Client: What surface of the target does this nanobody cover?

Consultant: A mostly helical face, along with a neighbouring strand, of the mRNA interferase YoeB from the Microgenomates group. Every structure and binding effect discussed here is predicted by computation, and none is measured.

Client: The target sequence is MIAKFSPQLQKELEKIYQKEKKLSDRIEKQIELFEENSKHPSLRTHKLSGNLKDMWSISVTSSMRMIYMKLDEDNALFVKIGTHDEVYEK

The starting nanobody, numbered sequentially rather than by an antibody scheme, is QVQLVESGGGLVRTGGSLRLSCAASGSILSSGRVKWYRQAPGLQREWIATIYIDGSVSYASSVEGRFTGSRENEETVYLYLNNLEPEDTAVYYCEVYIRILNRSYWGQGTQVTVSS

Co-folded model of the target and the binder:
Amino acid sequence: MIAKFSPQLQKELEKIYQKEKKLSDRIEKQIELFEENSKHPSLRTHKLSGNLKDMWSISVTSSMRMIYMKLDEDNALFVKIGTHDEVYEK
Amino acid sequence: QVQLVESGGGLVRTGGSLRLSCAASGSILSSGRVKWYRQAPGLQREWIATIYIDGSVSYASSVEGRFTGSRENEETVYLYLNNLEPEDTAVYYCEVYIRILNRSYWGQGTQVTVSS
Repeated sequence: MIAKFSPQLQKELEKIYQKEKKLSDRIEKQIELFEENSKHPSLRTHKLSGNLKDMWSISVTSSMRMIYMKLDEDNALFVKIGTHDEVYEK
Repeated sequence: QVQLVESGGGLVRTGGSLRLSCAASGSILSSGRVKWYRQAPGLQREWIATIYIDGSVSYASSVEGRFTGSRENEETVYLYLNNLEPEDTAVYYCEVYIRILNRSYWGQGTQVTVSS
């Protein structure tokens, strides 16, 4: 699975890289695992329901998640990062 | 400025060994996957190994079993070259790719020459 980032998420990730080293390293590790095996157990990947239908979540830390949509069988577009409440609010 | 520096190249006989180093200040090498490439004169650059953030390593079939990649610390990654052959003669490069920046950083290369 190839991970792509929306323009807004890309800007947020660049800020995290500059300001929150441990978090940026964790994001990088989880994205690497996702690209190797999107169903790796440590990702805790699951499909969302309701208003987030057709979207998926992976774990970054115990409190932080990233949300993506599948563009096709091989490509995923990540659109959001945040805590549980942050990623579920639109 | 981020600068990667390869070292440890040199002249060695067939069957010999070398240890290449890839070094950078700070923690940039621990922040992304580190790849090793080589380029012989007149040939295209060839990928030879990827050292993942989790420390696992994948190898090109041309070097598997002979080369070993490892992370020493946040500032240094090694590539051990064993059972060297004349065909291994090339300039060896390291790259760190940081996925969340979509950015690569490269070194200038280190020459490895294997004599018969």

Where do its loops sit?

Consultant: CDR1 meets the target's K21 and D25, and its R33 forms salt bridges with the target's E32 and E35. CDR2 lies over the target's E28, K29 and E32. CDR3 reaches a largely hydrophobic patch that includes the target's F5, L13, Y17 and I27.

Client: Take S31D with G32S in CDR1. The binder's S31 hydrogen-bonds to the target's K21 and D25, while G32 only grazes E28.

Consultant: Predicted affinity falls, and the complex has no reliable placement. Aspartate may be repelled by the target's D25, or serine may crowd the loop, but this design cannot separate the two.

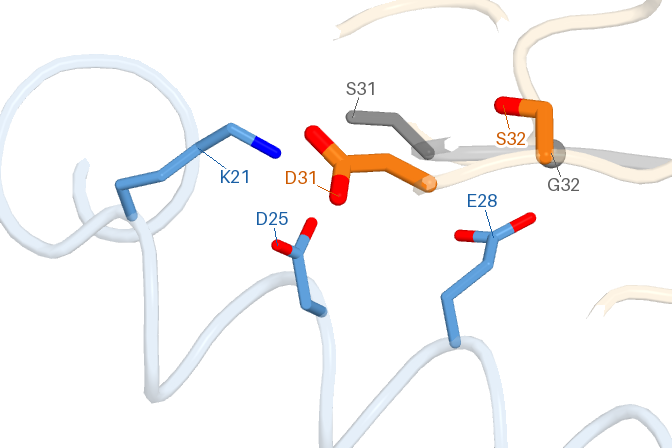
S31D and G32S laid onto the earlier design's pose near the target's K21, D25 and E28, with old side chains gray, new ones orange and target residues blue. Here and below, any dashes link polar atoms that lie close in one sampled model; the description keeps to bonds found in a majority of the models.

Client: What about I98N with R99V in CDR3? I98 rests against the target's Y17. R99 touches F5, forms a salt bridge with E35, and hydrogen-bonds to A3's backbone and, through its own backbone, to E28.

Consultant: The pair is expected to hurt, and no dependable pose emerges. Asparagine is a polar partner for an aromatic ring, and valine has much less reach than arginine, so either could cost contact.

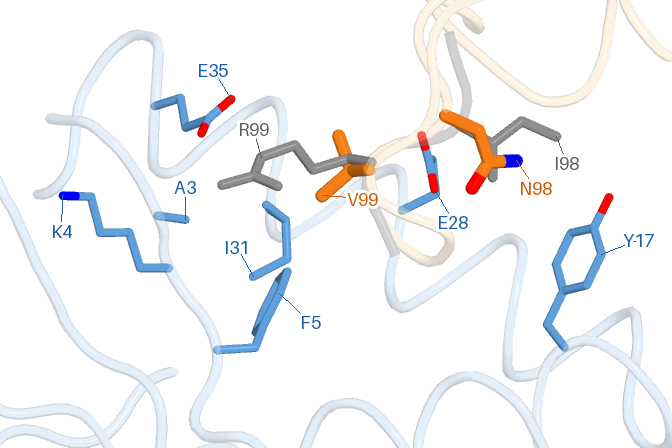
I98N and R99V with the target's A3, F5, Y17, E28 and E35.

Client: And S27D, where the binder's serine hydrogen-bonds to the target's K21?

Consultant: Predicted binding is essentially unchanged, so the starting design stays. The aspartate lies against K21 and forms a salt bridge with it. An exposed charge pair often gains little over a hydrogen bond, since both partners give up water.

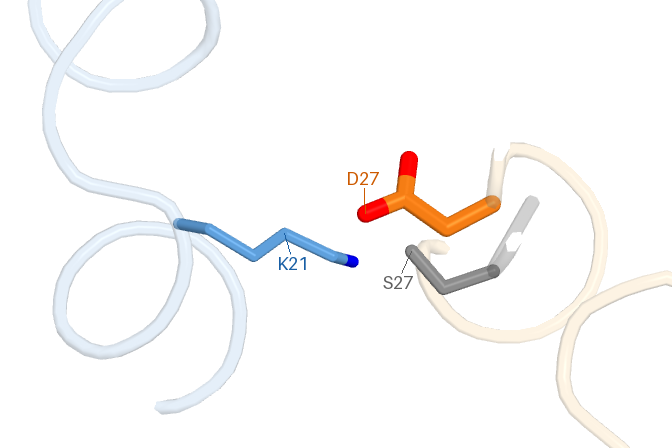
S27D beside the target's K21.

Client: L101F replaces a CDR3 leucine that touches the target's E14 and Y17. How does it fare?

Consultant: Predicted binding is reduced, with the nanobody's placement left uncertain. A rigid ring may be too bulky for this spot against the helix.

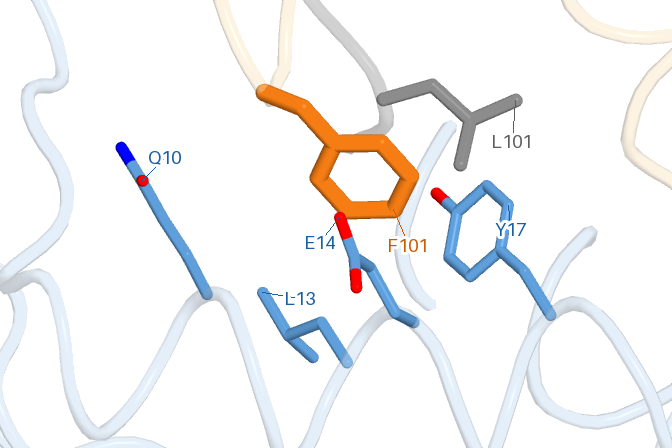
L101F with the target's Q10, L13, E14 and Y17.

Client: Now R99F with L101I. The arginine spans the target's A3, F5, E28 and E35, and the leucine meets E14 and Y17.

Consultant: Predicted affinity rises, making this the best design so far. F99 nestles against the target's A3, F5, I31 and E35 and keeps the backbone hydrogen bond to E28, while I101 keeps leucine's partners. The binder's R103 gains a salt bridge with E14, and I100 trades L13 and Y17 for F5. Burying a ring may outweigh the lost arginine salt bridge, though neither substitution can be credited alone.

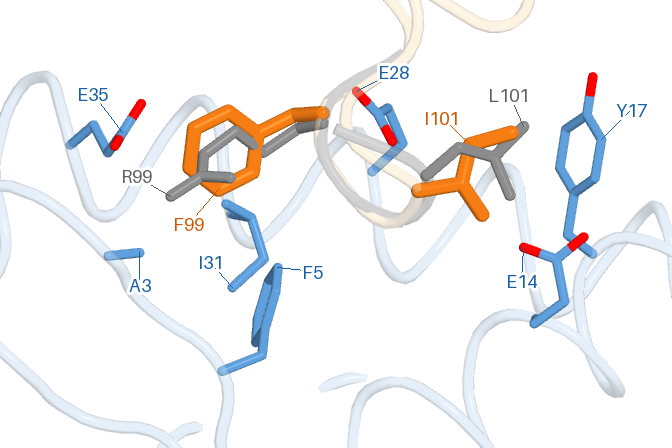
R99F and L101I with the target's A3, F5, E14, Y17, I31 and E35.

Client: On that design, consider I100S with R103M. I100 sits among the target's F5, S24, I27 and E28, and R103 has that salt bridge with E14.

Consultant: Predicted affinity falls sharply, and no trustworthy pose remains. Serine probably leaves a hydrophobic hollow unfilled, and methionine cannot pair with a charge. Their shares of the loss are unknown.

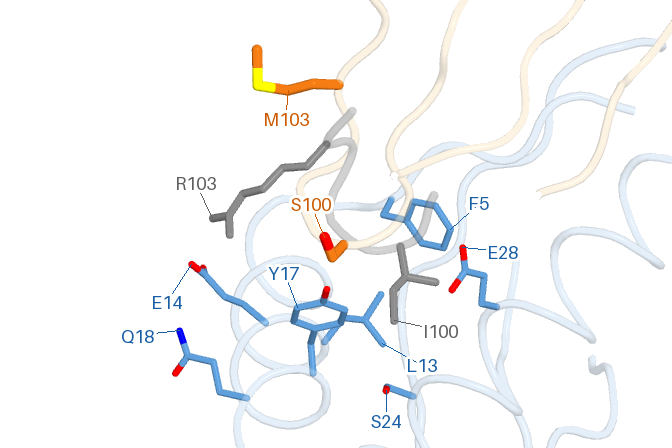
I100S and R103M with the target's F5, L13, E14, S24 and E28.

Client: What of Y52H with I100D? Y52, in CDR2, leans on the target's E32, and I100 occupies the same hollow.

Consultant: Together they are expected to hurt badly, and the binder finds no settled position. A carboxylate among hydrophobic residues and beside the target's E28 is a likely cause, although histidine may contribute.

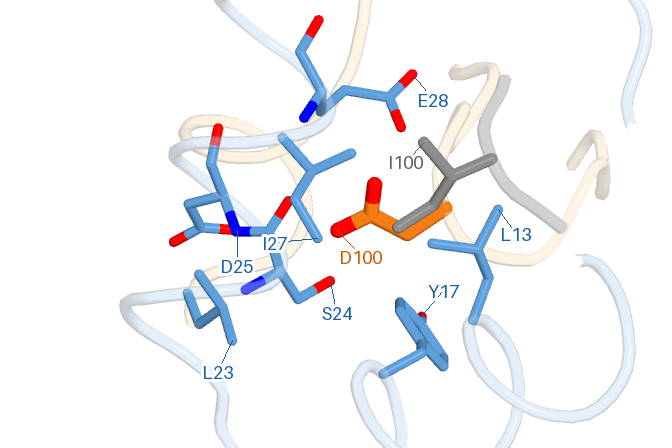
I100D laid onto the earlier design's pose, with the target's L13, Y17, S24, I27 and E28.

Client: And Y52L alone, replacing that tyrosine against the target's E32?

Consultant: Predicted binding is improved, and this becomes the best design so far. Leucine touches both E32 and E36 of the target. Glutamates have nonpolar stems, and a compact aliphatic side chain may fit against them better than a ring does.

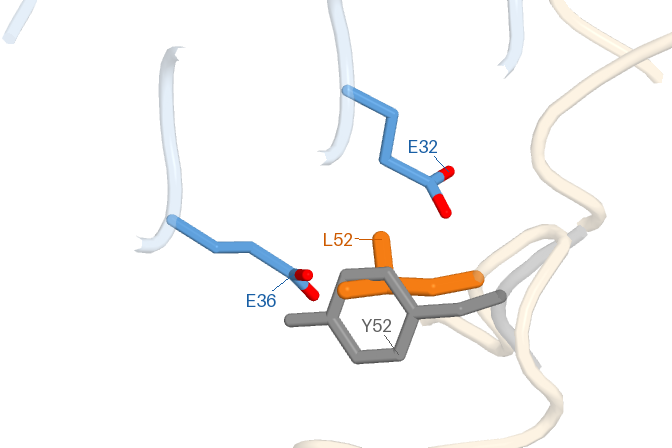
Y52L with the target's E32 and E36.

Client: Then I101V, shortening the isoleucine that contacts the target's E14 and Y17?

Consultant: It is expected to help, so it joins F99 and L52 in the best design so far. Valine keeps Y17 and lets go of E14. A lost contact doesn't explain a gain, but a preference for less bulk would also fit the phenylalanine result here.

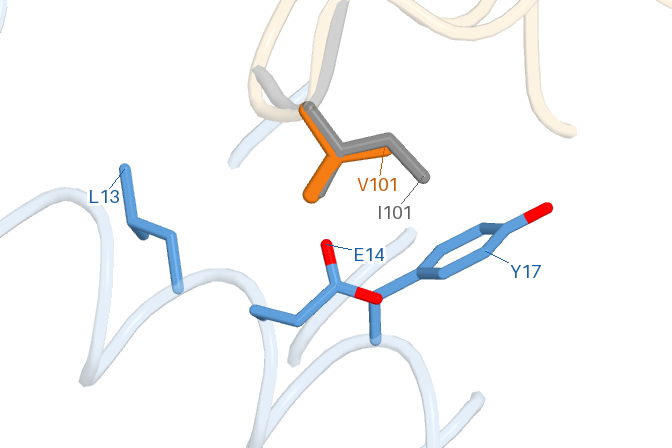
I101V with the target's L13, E14 and Y17.

Client: N102G changes a CDR3 residue with no lasting hold on the target. What happens?

Consultant: Predicted affinity falls steeply, and the binding pose becomes unreliable. Target contacts offer no explanation. Glycine may loosen the loop that presents residues 99 to 101.

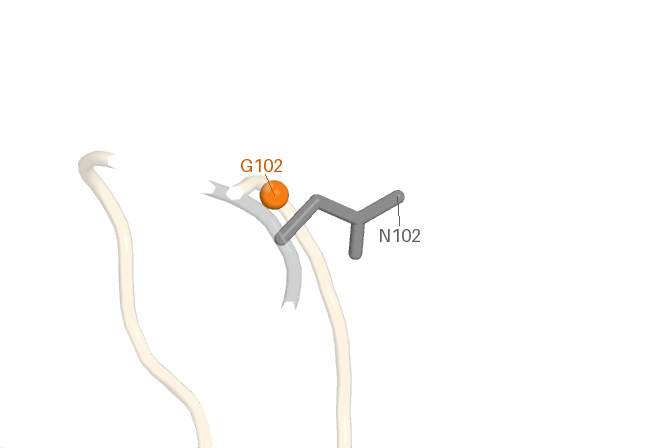
N102G, with no target residue close enough to be drawn.

Client: How about I100V? In the best design so far, I100 touches the target's F5, L13, S24, I27, E28 and I31, with a backbone hydrogen bond to E28.

Consultant: Predicted binding is greatly reduced. Valine retains L13, I27 and E28 and picks up Y17 and a backbone hydrogen bond to Q10, but loses F5, S24 and I31. The binder's S31 also loses its bond to K21, and R33 and D54 lose theirs to E32. Isoleucine's extra carbon seems to seat the loop in a way the rest of the interface depends on.

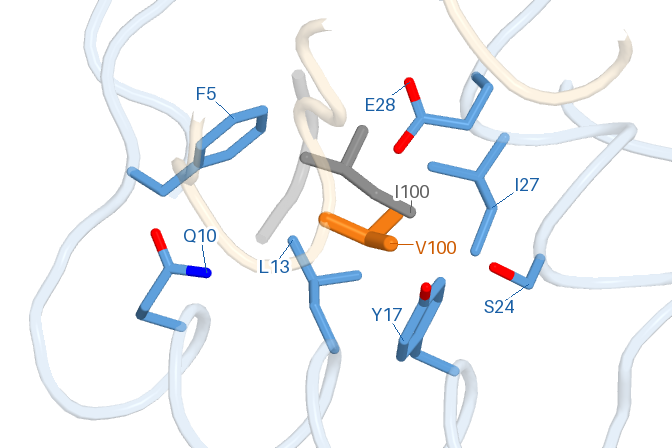
I100V with the target's F5, Q10, L13, Y17, S24, I27 and E28.

Client: Suppose S27D accompanies I100V, altering both the hydrogen bond to the target's K21 and the residue in the hollow.

Consultant: There is a large fall in predicted affinity. D27 forms a salt bridge with K21 and the binder's F99 gains contact with E28 and E32, but valine again misses F5, S24 and I31, and R33 and D54 lose their bonds to E32. Valine alone brings a similar fall, so it is the probable cause.

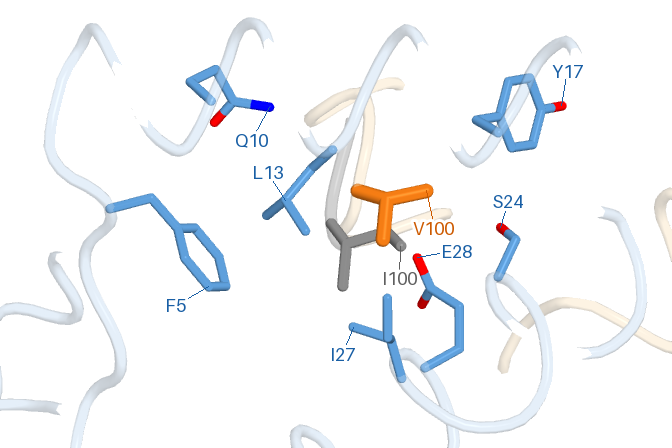
I100V with the target's F5, L13, Y17, I27 and E28.

Client: What does G32Y do? That CDR1 glycine has no consistent target contact.

Consultant: It is expected to hurt severely. Tyrosine hydrogen-bonds to the target's D25 and lies against E28, but the pose moves. The binder's S31 exchanges its original hydrogen bonds for contacts with D25's backbone and K29, and L52 leaves E32. The ring apparently makes room for itself at its neighbours' expense.

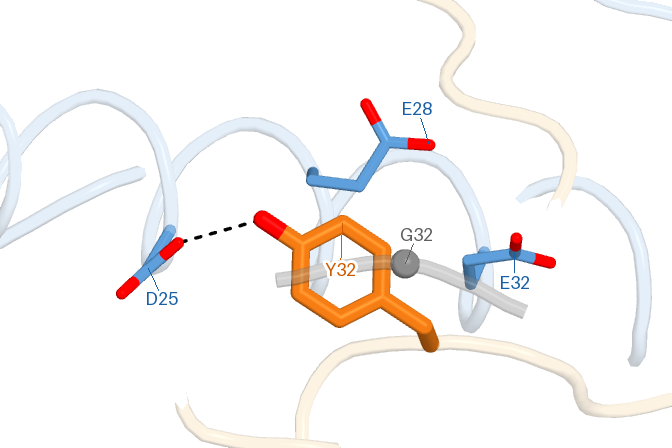
G32Y with the target's D25, E28 and E32.

Client: And S27D alone on the best design so far, where serine still hydrogen-bonds to the target's K21?

Consultant: Predicted affinity holds about level, and serine stays. The aspartate forms a salt bridge with K21 but also comes near the target's D25, so repulsion may offset any gain.

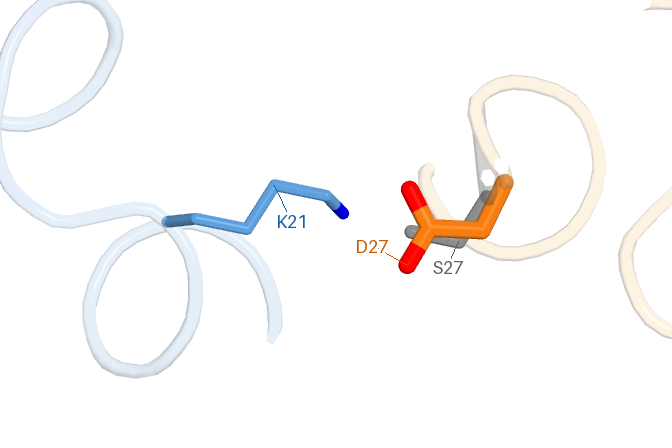
S27D next to the target's K21.

Client: S31T adds a methyl group to the serine that hydrogen-bonds to the target's K21 and D25. What is the effect?

Consultant: Predicted binding is much reduced, with no credible pose to inspect. Threonine keeps the hydroxyl, so the trouble is probably crowding or a changed loop shape.

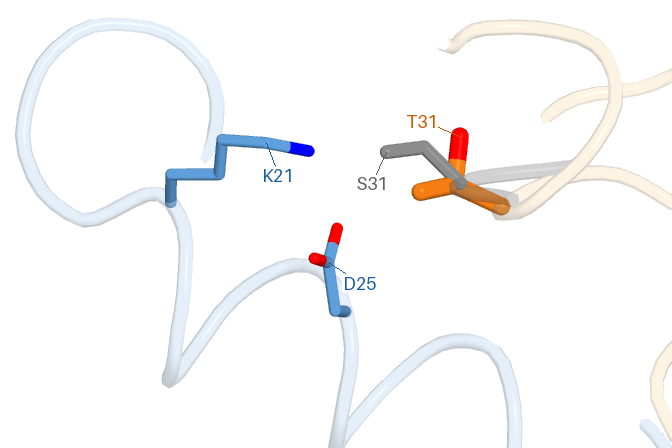
S31T with the target's K21 and D25.

Client: Consider S27D with G32Y, changing the serine at the target's K21 and the glycine that lacks a steady partner.

Consultant: Predicted affinity drops a long way, and the arrangement of the complex is uncertain. Given how each substitution behaves alone, the tyrosine's bulk is the likelier cause.

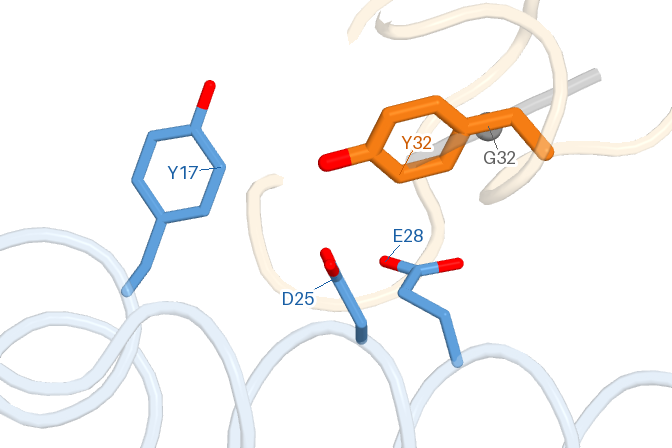
G32Y with the target's Y17, D25 and E28.

Client: What about I100Y, a ring in place of the isoleucine among the target's F5, L13, S24, I27, E28 and I31?

Consultant: Predicted binding is heavily reduced. The nanobody adopts another pose, with tyrosine against the target's F5, Q10, L13, E14 and Y17 and no backbone hydrogen bond to E28. The hollow seems unable to take the ring, just as the smaller residues seem unable to fill it.

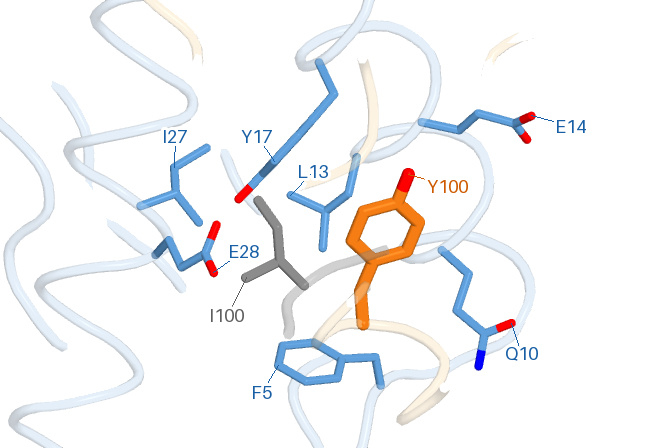
I100Y with the target's F5, Q10, L13, E14, Y17, I27 and E28.

Client: Which design is the best overall?

Consultant: The one carrying Y52L, R99F and L101V, the last reached by way of isoleucine. Its predicted binding is far better than the starting design's, and its interface is modelled with confidence. Its sequence is QVQLVESGGGLVRTGGSLRLSCAASGSILSSGRVKWYRQAPGLQREWIATILIDGSVSYASSVEGRFTGSRENEETVYLYLNNLEPEDTAVYYCEVYIFIVNRSYWGQGTQVTVSS

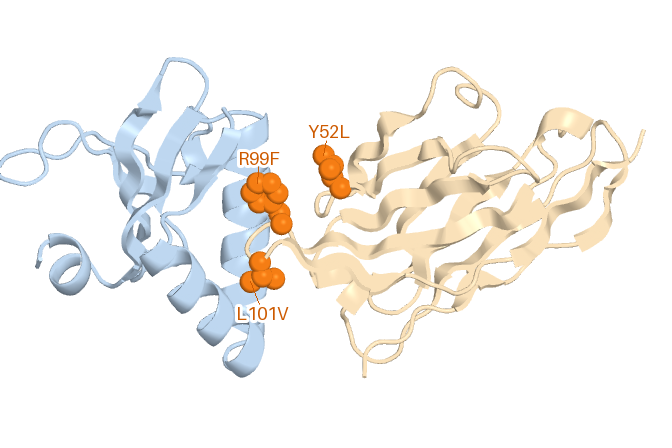
The whole final complex, with the target pale blue, the binder pale orange and side chains that differ from the start as orange spheres.

Client: So what does this target want from a binder?

Consultant: The predictions favor a closely fitted hydrophobic CDR3. That means isoleucine at binder position 100, in the hollow lined by the target's F5, L13, I27 and I31, and a small aliphatic residue at 101 against Y17, which I98 also touches. Phenylalanine at 99 appears to suit the patch by A3 and F5, though it only arrives with another substitution. In CDR2, leucine at 52 is favored against the target's E32 and E36.

Around that core, the favored design keeps the binder's S31 bonded to K21 and D25, R33 paired with E32 and E35, and R103 paired with E14. Position 27 accepts serine or aspartate. The predictions argue against smaller, polar or aromatic replacements at 100, a ring at 101, extra bulk at 31 or 32, and glycine at 102, even though that position has no steady contact with the target.